# Side-chain replacements in a minibinder against KhpA

The target was the bacterial RNA-binding protein KhpA.

Target sequence: MKDLVEFIAKSLVDHPEEVRVDEVRRGEATVVELRVAPDDLGRVIGRQGRTARAMRNLIAAAERGGSRTILDILD

Starting minibinder: SEEFKKIMKRIIKRLKEYSKEAAKNGTKEQREDLLIEFKILLKIIKKNFPDDEELYEELEDEIEEFEAAFNYNQ

A model of the two together, with the target as the first chain:
Amino acid sequence: MKDLVEFIAKSLVDHPEEVRVDEVRRGEATVVELRVAPDDLGRVIGRQGRTARAMRNLIAAAERGGSRTILDILD
Amino acid sequence: SEEFKKIMKRIIKRLKEYSKEAAKNGTKEQREDLLIEFKILLKIIKKNFPDDEELYEELEDEIEEFEAAFNYNQ
Repeated sequence: MKDLVEFIAKSLVDHPEEVRVDEVRRGEATVVELRVAPDDLGRVIGRQGRTARAMRNLIAAAERGGSRTILDILD
Repeated sequence: SEEFKKIMKRIIKRLKEYSKEAAKNGTKEQREDLLIEFKILLKIIKKNFPDDEELYEELEDEIEEFEAAFNYNQ
């Protein structure tokens, strides 16, 4: 799931070399922490958060049943 | 890699299913969000698998069909 988030973020930003993704287990869920260049934060979140929601939906569509992945976009 | 392509195909299949449901019962916001999801997926596929025409042509066709349906429901 970390690799998928990295590919998605790198496709959306102007500074793909600044994309950082970390995975952290939190109980039954996996938290994927995404960092991007400050100038790219708006591209990842999108107007009204629509891009961030779309990213979360793509992650959910990629999951095999029973898995929980939480995308946390850090600033 | 072949693993990543399998993941992309799974996502495409599920988005096609969601597209049918959104056309029947979706809210306007759900339809708009799904279009963004398709477009993001297309960007990823074109960047990572530029030589696999079958893969992104399938996705382009689905986007066209969904946009046509979306416009009728406005």

All structures and effects on binding were predicted by computer rather than measured.

1. The first mutant combined Phe4Met, Glu29Asp and Lys43Glu. In the starting design, which served as the template, Phe4 lay against target Leu4 and Phe7, Glu29 formed a salt bridge with target Arg53, and Lys43 grazed target Ser11. The mutant ranked level with the template and was set aside. Met4 kept both partners and added target Asp3, Glu43 still grazed Ser11, and Asp29 only brushed target Arg50, suggesting that the lost bridge was dispensable.

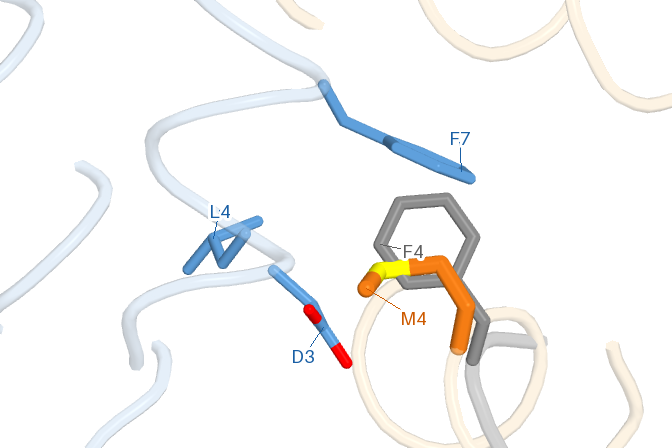
Phe4Met beside target Asp3, Leu4 and Phe7, with the old side chain gray, the new one orange and the target's residues blue. In every panel, a dashed line is a polar contact in that particular model; a bond that most other predictions lack is treated as absent in the text.

2. Ile44Met and Lys47His altered the binder's second helix, where Ile44 touched target Ile8 and Lys47 hydrogen-bonded to the backbone of target Lys10. The predicted effect was neutral, and the template stood. Flexible Met44 spread across target Leu4, Phe7 and Ile8, while His47 made no lasting contact. The gain and loss may have cancelled.

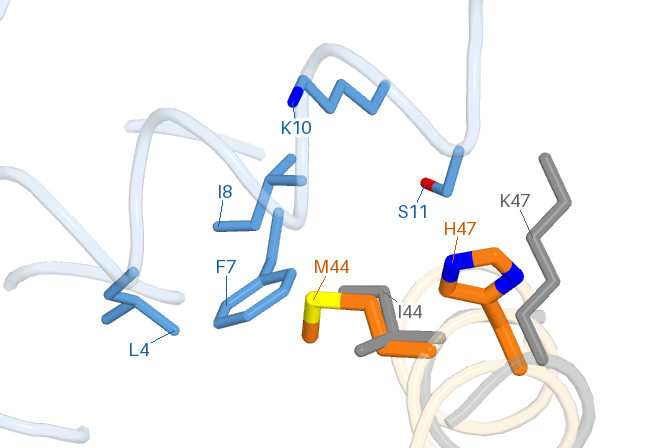
Ile44Met and Lys47His near target Leu4, Phe7, Ile8, Lys10 and Ser11.

3. Ile7Thr replaced a first-helix residue that only skimmed target Ala62. The ranking was essentially unchanged, so isoleucine stayed. Threonine made the same marginal contact, probably too peripheral for its polarity to matter.

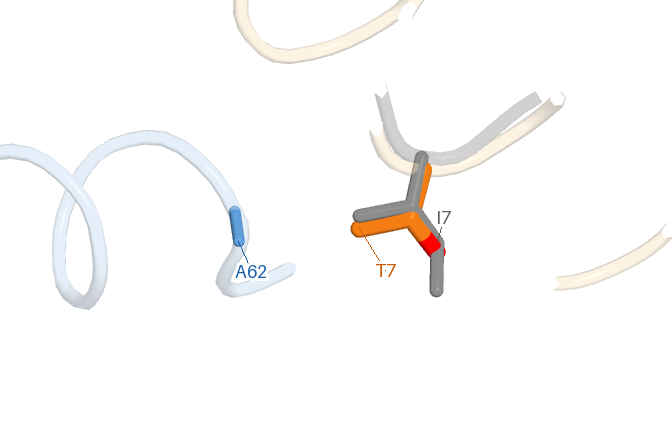
Ile7Thr near target Ala62.

4. Ile40Leu reshaped a second-helix side chain resting against target Leu12 and Leu58. This mutant ranked higher and became the template. Leu40 added target Ala54 and Met55, and binder Asn48 gained a hydrogen bond to target Ser11, although the Glu29 salt bridge disappeared. Leucine branches farther from the backbone than isoleucine, which probably suited this hydrophobic pocket.

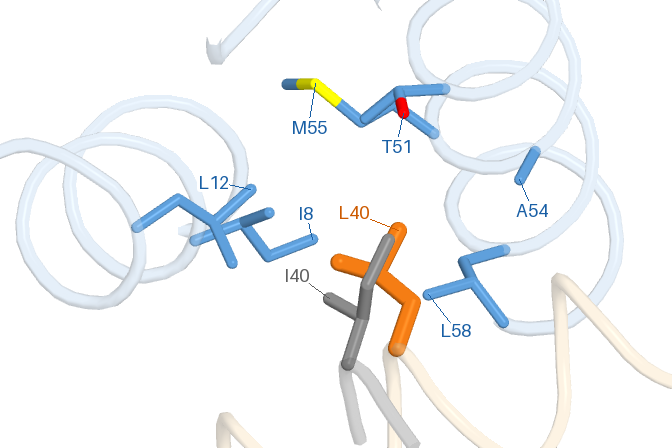
Ile40Leu among target Leu12, Ala54, Met55 and Leu58.

5. Arg14Trp was paired with Asp33Gln. Arg14 had hydrogen-bonded to the target backbone at Ala61 and Glu63, and Asp33 had formed a salt bridge with target Arg53. Binding was expected to be about the same, and neither replacement was kept. Trp14 lay against target Ala61 and Arg64, while Gln33 touched Arg53 and hydrogen-bonded to the backbone of target Arg50. These contacts may have offset those lost.

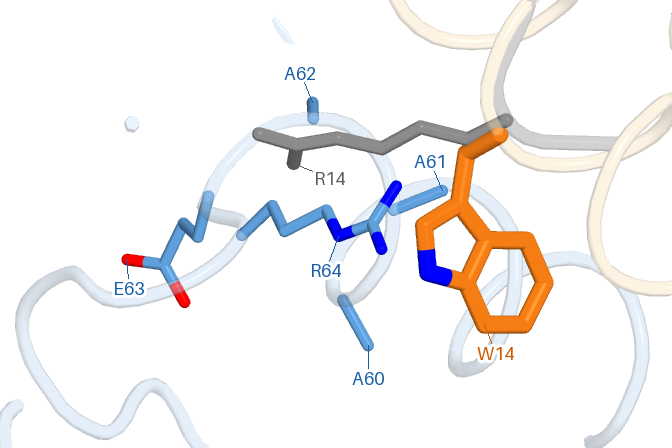
Arg14Trp beside target Ala61, Glu63 and Arg64.

6. Asp33Glu and Glu37Asp lengthened one acidic side chain and shortened another. Asp33 had paired with target Arg53, and Glu37 had touched target Ala54 and hydrogen-bonded to Asn57. The predicted effect was positive, and both entered the template. Asp37 preserved those contacts, while Glu33 kept the salt bridge and also lay against Arg53. The new lengths presumably fitted better, though neither replacement was tested alone.

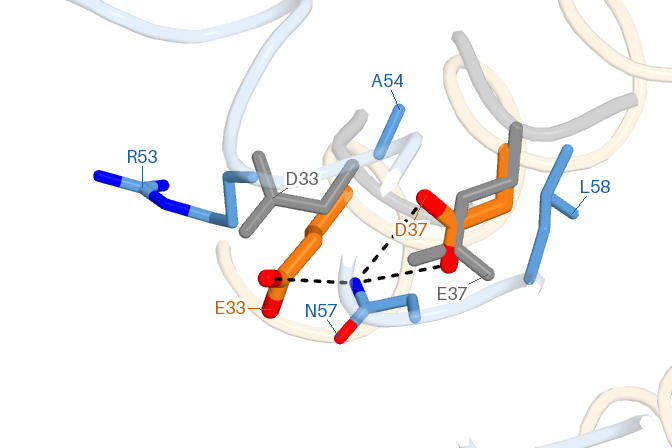
Glu37Asp and Asp33Glu facing target Arg53, Ala54 and Asn57.

7. Asn48Met removed an amide that touched target Phe7 and hydrogen-bonded to target Ser11. The mutant was expected to be a weaker binder and was dropped. Methionine still reached Phe7 but lacked the hydrogen bond, and binder Met8 and Ile44 lost touch with that ring. The small polar group probably helped to seat this end of the helix.

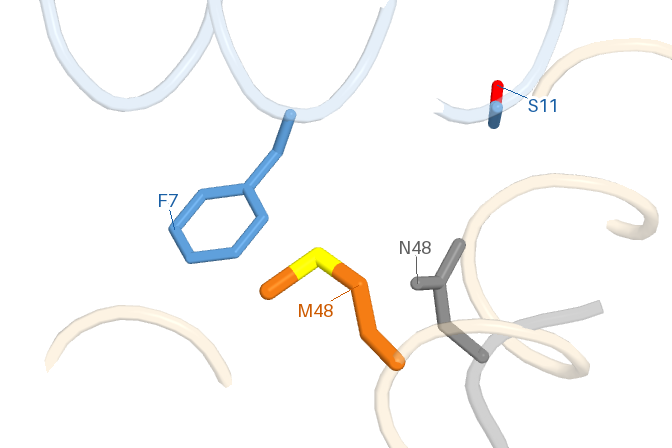
Asn48Met beside target Phe7 and Ser11.

8. Ile45Val trimmed a second-helix residue with no persistent target contact. It ranked alongside the template, which was retained. Valine also stayed clear of the target, so the missing methyl group apparently mattered little.

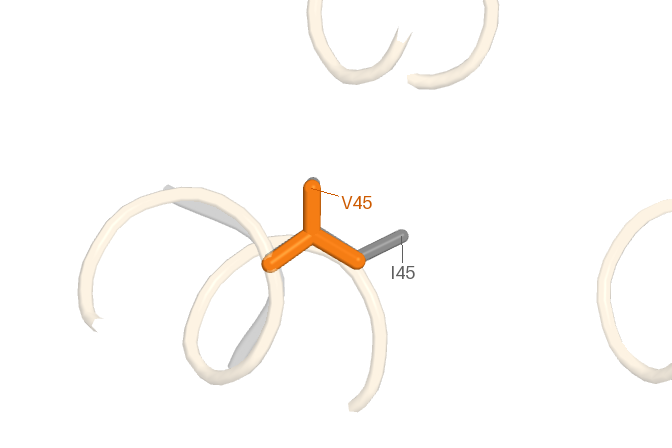
Ile45Val, with no target residue close enough to be drawn.

9. Ile36Asp came with Tyr56Ile. Ile36 had rested against target Arg50, whereas Tyr56, in the third helix, lay away from the interface. The mutant was expected to be a stronger binder and became the template. Asp36 formed salt bridges with target Arg50 and Arg53, while Ile56 remained out of contact. Charge complementarity was the likeliest explanation, although an indirect contribution from Ile56 could not be excluded.

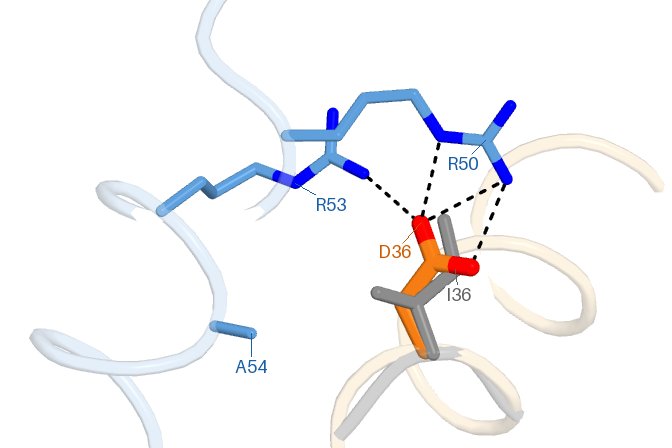
Ile36Asp near target Arg50, Arg53 and Ala54.

10. Leu40Val and Phe49Thr shrank two side chains. Leu40 had sat among target Leu12, Ala54, Met55 and Leu58, and Phe49, in a loop, had touched target Phe7. The mutant ranked far lower and was discarded. Val40 no longer reached Leu12 or Met55, Thr49 lost Phe7, and several first-helix contacts vanished. Reduced hydrophobic burial was the probable cause, but either replacement could have been responsible.

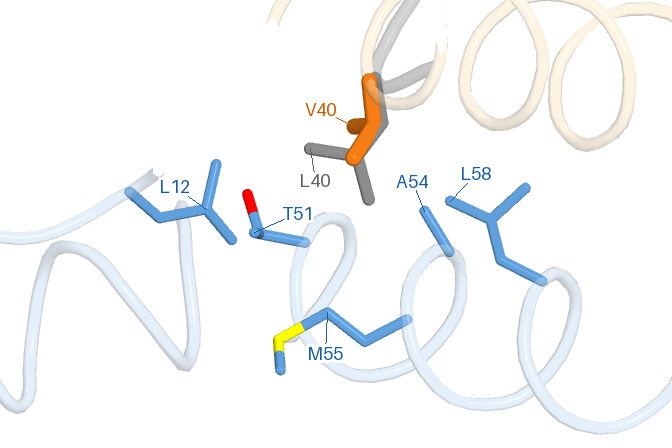
Leu40Val among target Leu12, Ala54, Met55 and Leu58.

11. The next mutant carried Lys13Arg, Ala23Ile and Lys43Phe. Of the old residues, only Lys43 met the target, at Leu12. The predicted effect was positive, and all three were carried forward. Arg13 and Ile23 stayed off the interface, Phe43 lay against Leu12, and binder Lys47 gained a hydrogen bond to the backbone of target Ser11. An aromatic ring plausibly covered the leucine better than lysine had, though its contribution was not isolated.

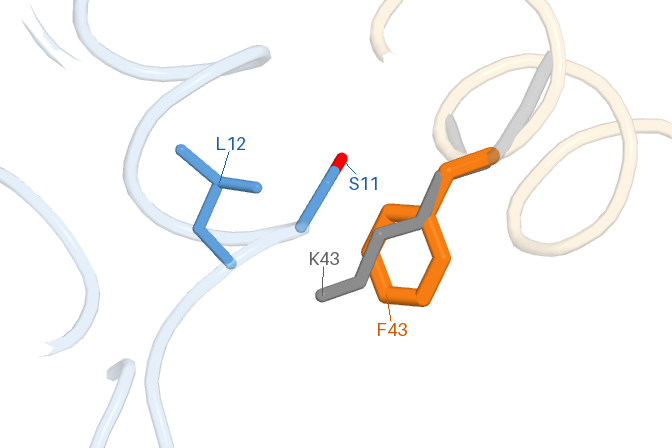
Lys43Phe beside target Ser11 and Leu12.

12. Ile7Gln revisited a binder residue that now touched target Leu4. No appreciable effect was predicted, and the template was kept. Glutamine maintained the contact. As with threonine earlier, the result suggested that this position tolerated polar side chains.

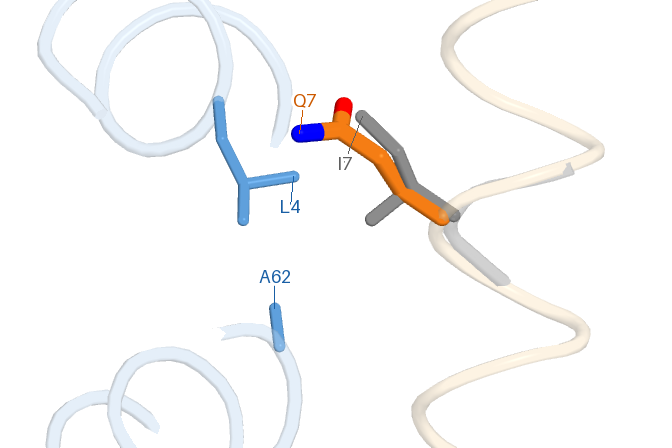
Ile7Gln near target Leu4 and Ala62.

13. Ile44Tyr introduced an aromatic ring where isoleucine met target Phe7 and Ile8. The predicted effect was strongly negative, so isoleucine remained. Tyrosine touched the same residues, but binder Ile7, Met8 and Ile11 lost their respective contacts with target Leu4, Phe7 and Leu58. Unlike the flexible methionine tried earlier, the bulky, rigid ring may have wedged the first helix away from the target.

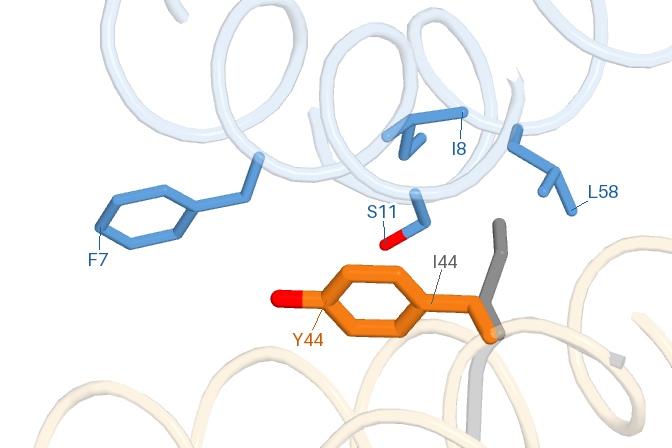
Ile44Tyr among target Phe7, Ile8, Ser11 and Leu58.

14. Ile11Val, Glu33Asp and Ile44Val each removed a carbon atom. Ile11 had touched target Leu58, Ala61 and Ala62; Glu33 had lain against target Arg53 in a salt bridge; and Ile44 had met target Phe7 and Ile8. The mutant ranked lower and was not adopted. Val11 lost Leu58, Val44 lost Ile8, and Asp33 retained only the bridge. Together, the shorter side chains probably loosened the fit.

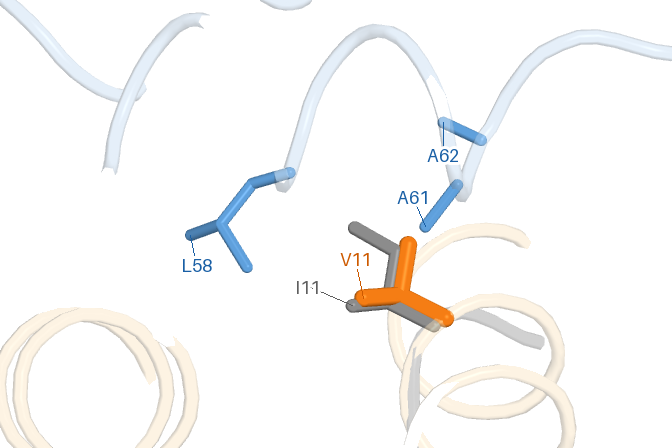
Ile11Val beside target Leu58, Ala61 and Ala62.

15. Phe43Trp, Lys47Thr and Asn48Ile were made together. Phe43 had covered target Leu12, Lys47 and Asn48 had hydrogen-bonded to target Ser11, and Asn48 had also touched target Phe7. This mutant was expected to be a much weaker binder, and the template stood. Trp43 traded Leu12 for a hydrogen bond to the Ser11 backbone. Thr47 and Ile48 still touched Ser11 and Phe7, respectively, but without hydrogen bonds. Losing the Asn48 amide probably contributed, as with methionine.

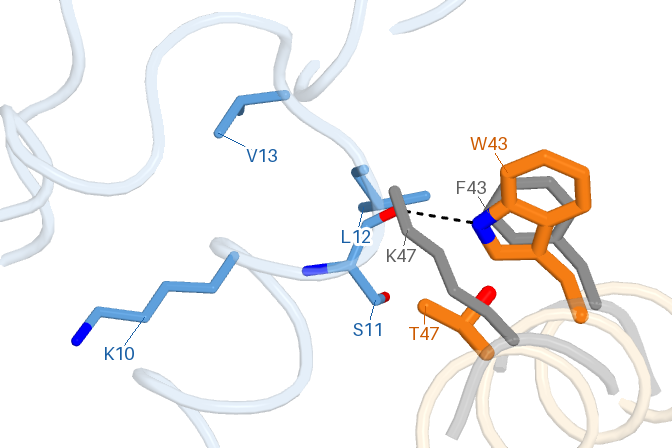
Phe43Trp and Lys47Thr near target Lys10, Ser11, Leu12 and Val13.

16. Asp36Ser, Asp37Glu and Ile44Leu all fell in the second helix. Asp36 had bridged target Arg50 and Arg53, Asp37 had hydrogen-bonded to target Asn57, and Ile44 had touched target Phe7 and Ile8. The predicted effect was negative, and none was kept. Ser36 merely touched Arg50, and Leu44 lost Phe7, while Glu37 held Asn57 and added target Ala54. The missing salt bridges were a plausible cause, but the replacements could not be separated.

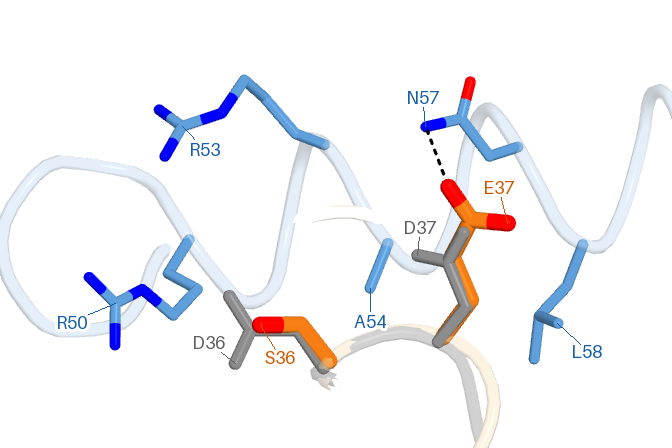
Asp37Glu and Asp36Ser facing target Arg50, Arg53, Ala54 and Asn57.

17. Asp37Tyr replaced the carboxylate that hydrogen-bonded to target Asn57. The mutant ranked lower, so aspartate was retained. Tyrosine also hydrogen-bonded to Asn57 and reached target Ala54, but binder Glu33 no longer lay as closely against target Arg53. The contacts did not clearly explain the result; added bulk or lost charge near the arginine may have mattered.

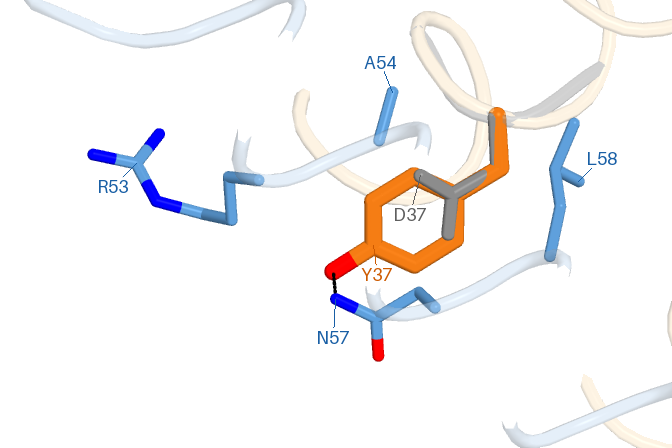
Asp37Tyr near target Arg53, Ala54, Asn57 and Leu58.

The best design was mutant 11, which ranked far higher than the starting design and had a confidently predicted interface. It carried Lys13Arg, Ala23Ile, Asp33Glu, Ile36Asp, Glu37Asp, Ile40Leu, Lys43Phe and Tyr56Ile.

Final sequence: SEEFKKIMKRIIRRLKEYSKEAIKNGTKEQREELLDDFKLLLFIIKKNFPDDEELIEELEDEIEEFEAAFNYNQ

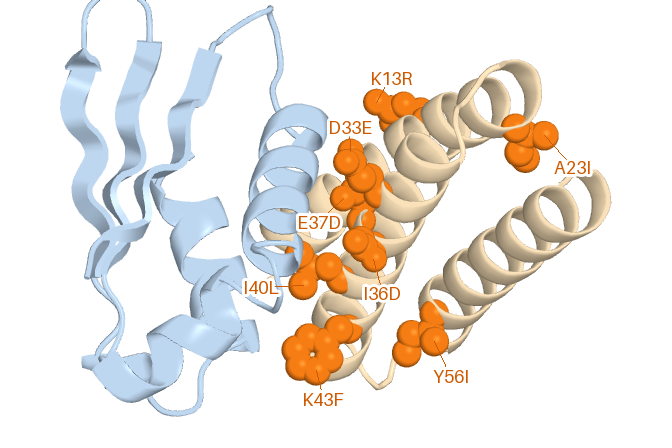
The final complex, with the target pale blue, the binder pale orange and side chains that differ from the start as orange spheres.

The predictions favored a closely fitted hydrophobic center. Leucine at binder position 40 filled the pocket formed by target Leu12, Ala54, Met55 and Leu58, and was the only gain traced to a single replacement. Around it, the preferred design placed Ile11 against target Leu58, Ala61 and Ala62, Ile44 against Phe7 and Ile8, Phe43 against Leu12, and Phe49 against Phe7.

At the edges, the predictions favored complementary polar groups: binder Glu33 and Asp36 facing target Arg53 and Arg50, Asp37 at Asn57, and Asn48 at Ser11. Binder Arg14 and Lys47 bonded to the target backbone but could be exchanged in some combinations, and positions 7 and 45 tolerated the replacements tried. The changes to avoid were tyrosine at 37 or 44 and loss of the amide at 48. On the less direct evidence of combined mutants, the predictions also disfavored shrinking the hydrophobic residues at 11, 40, 44 and 49 or removing the charge at 36.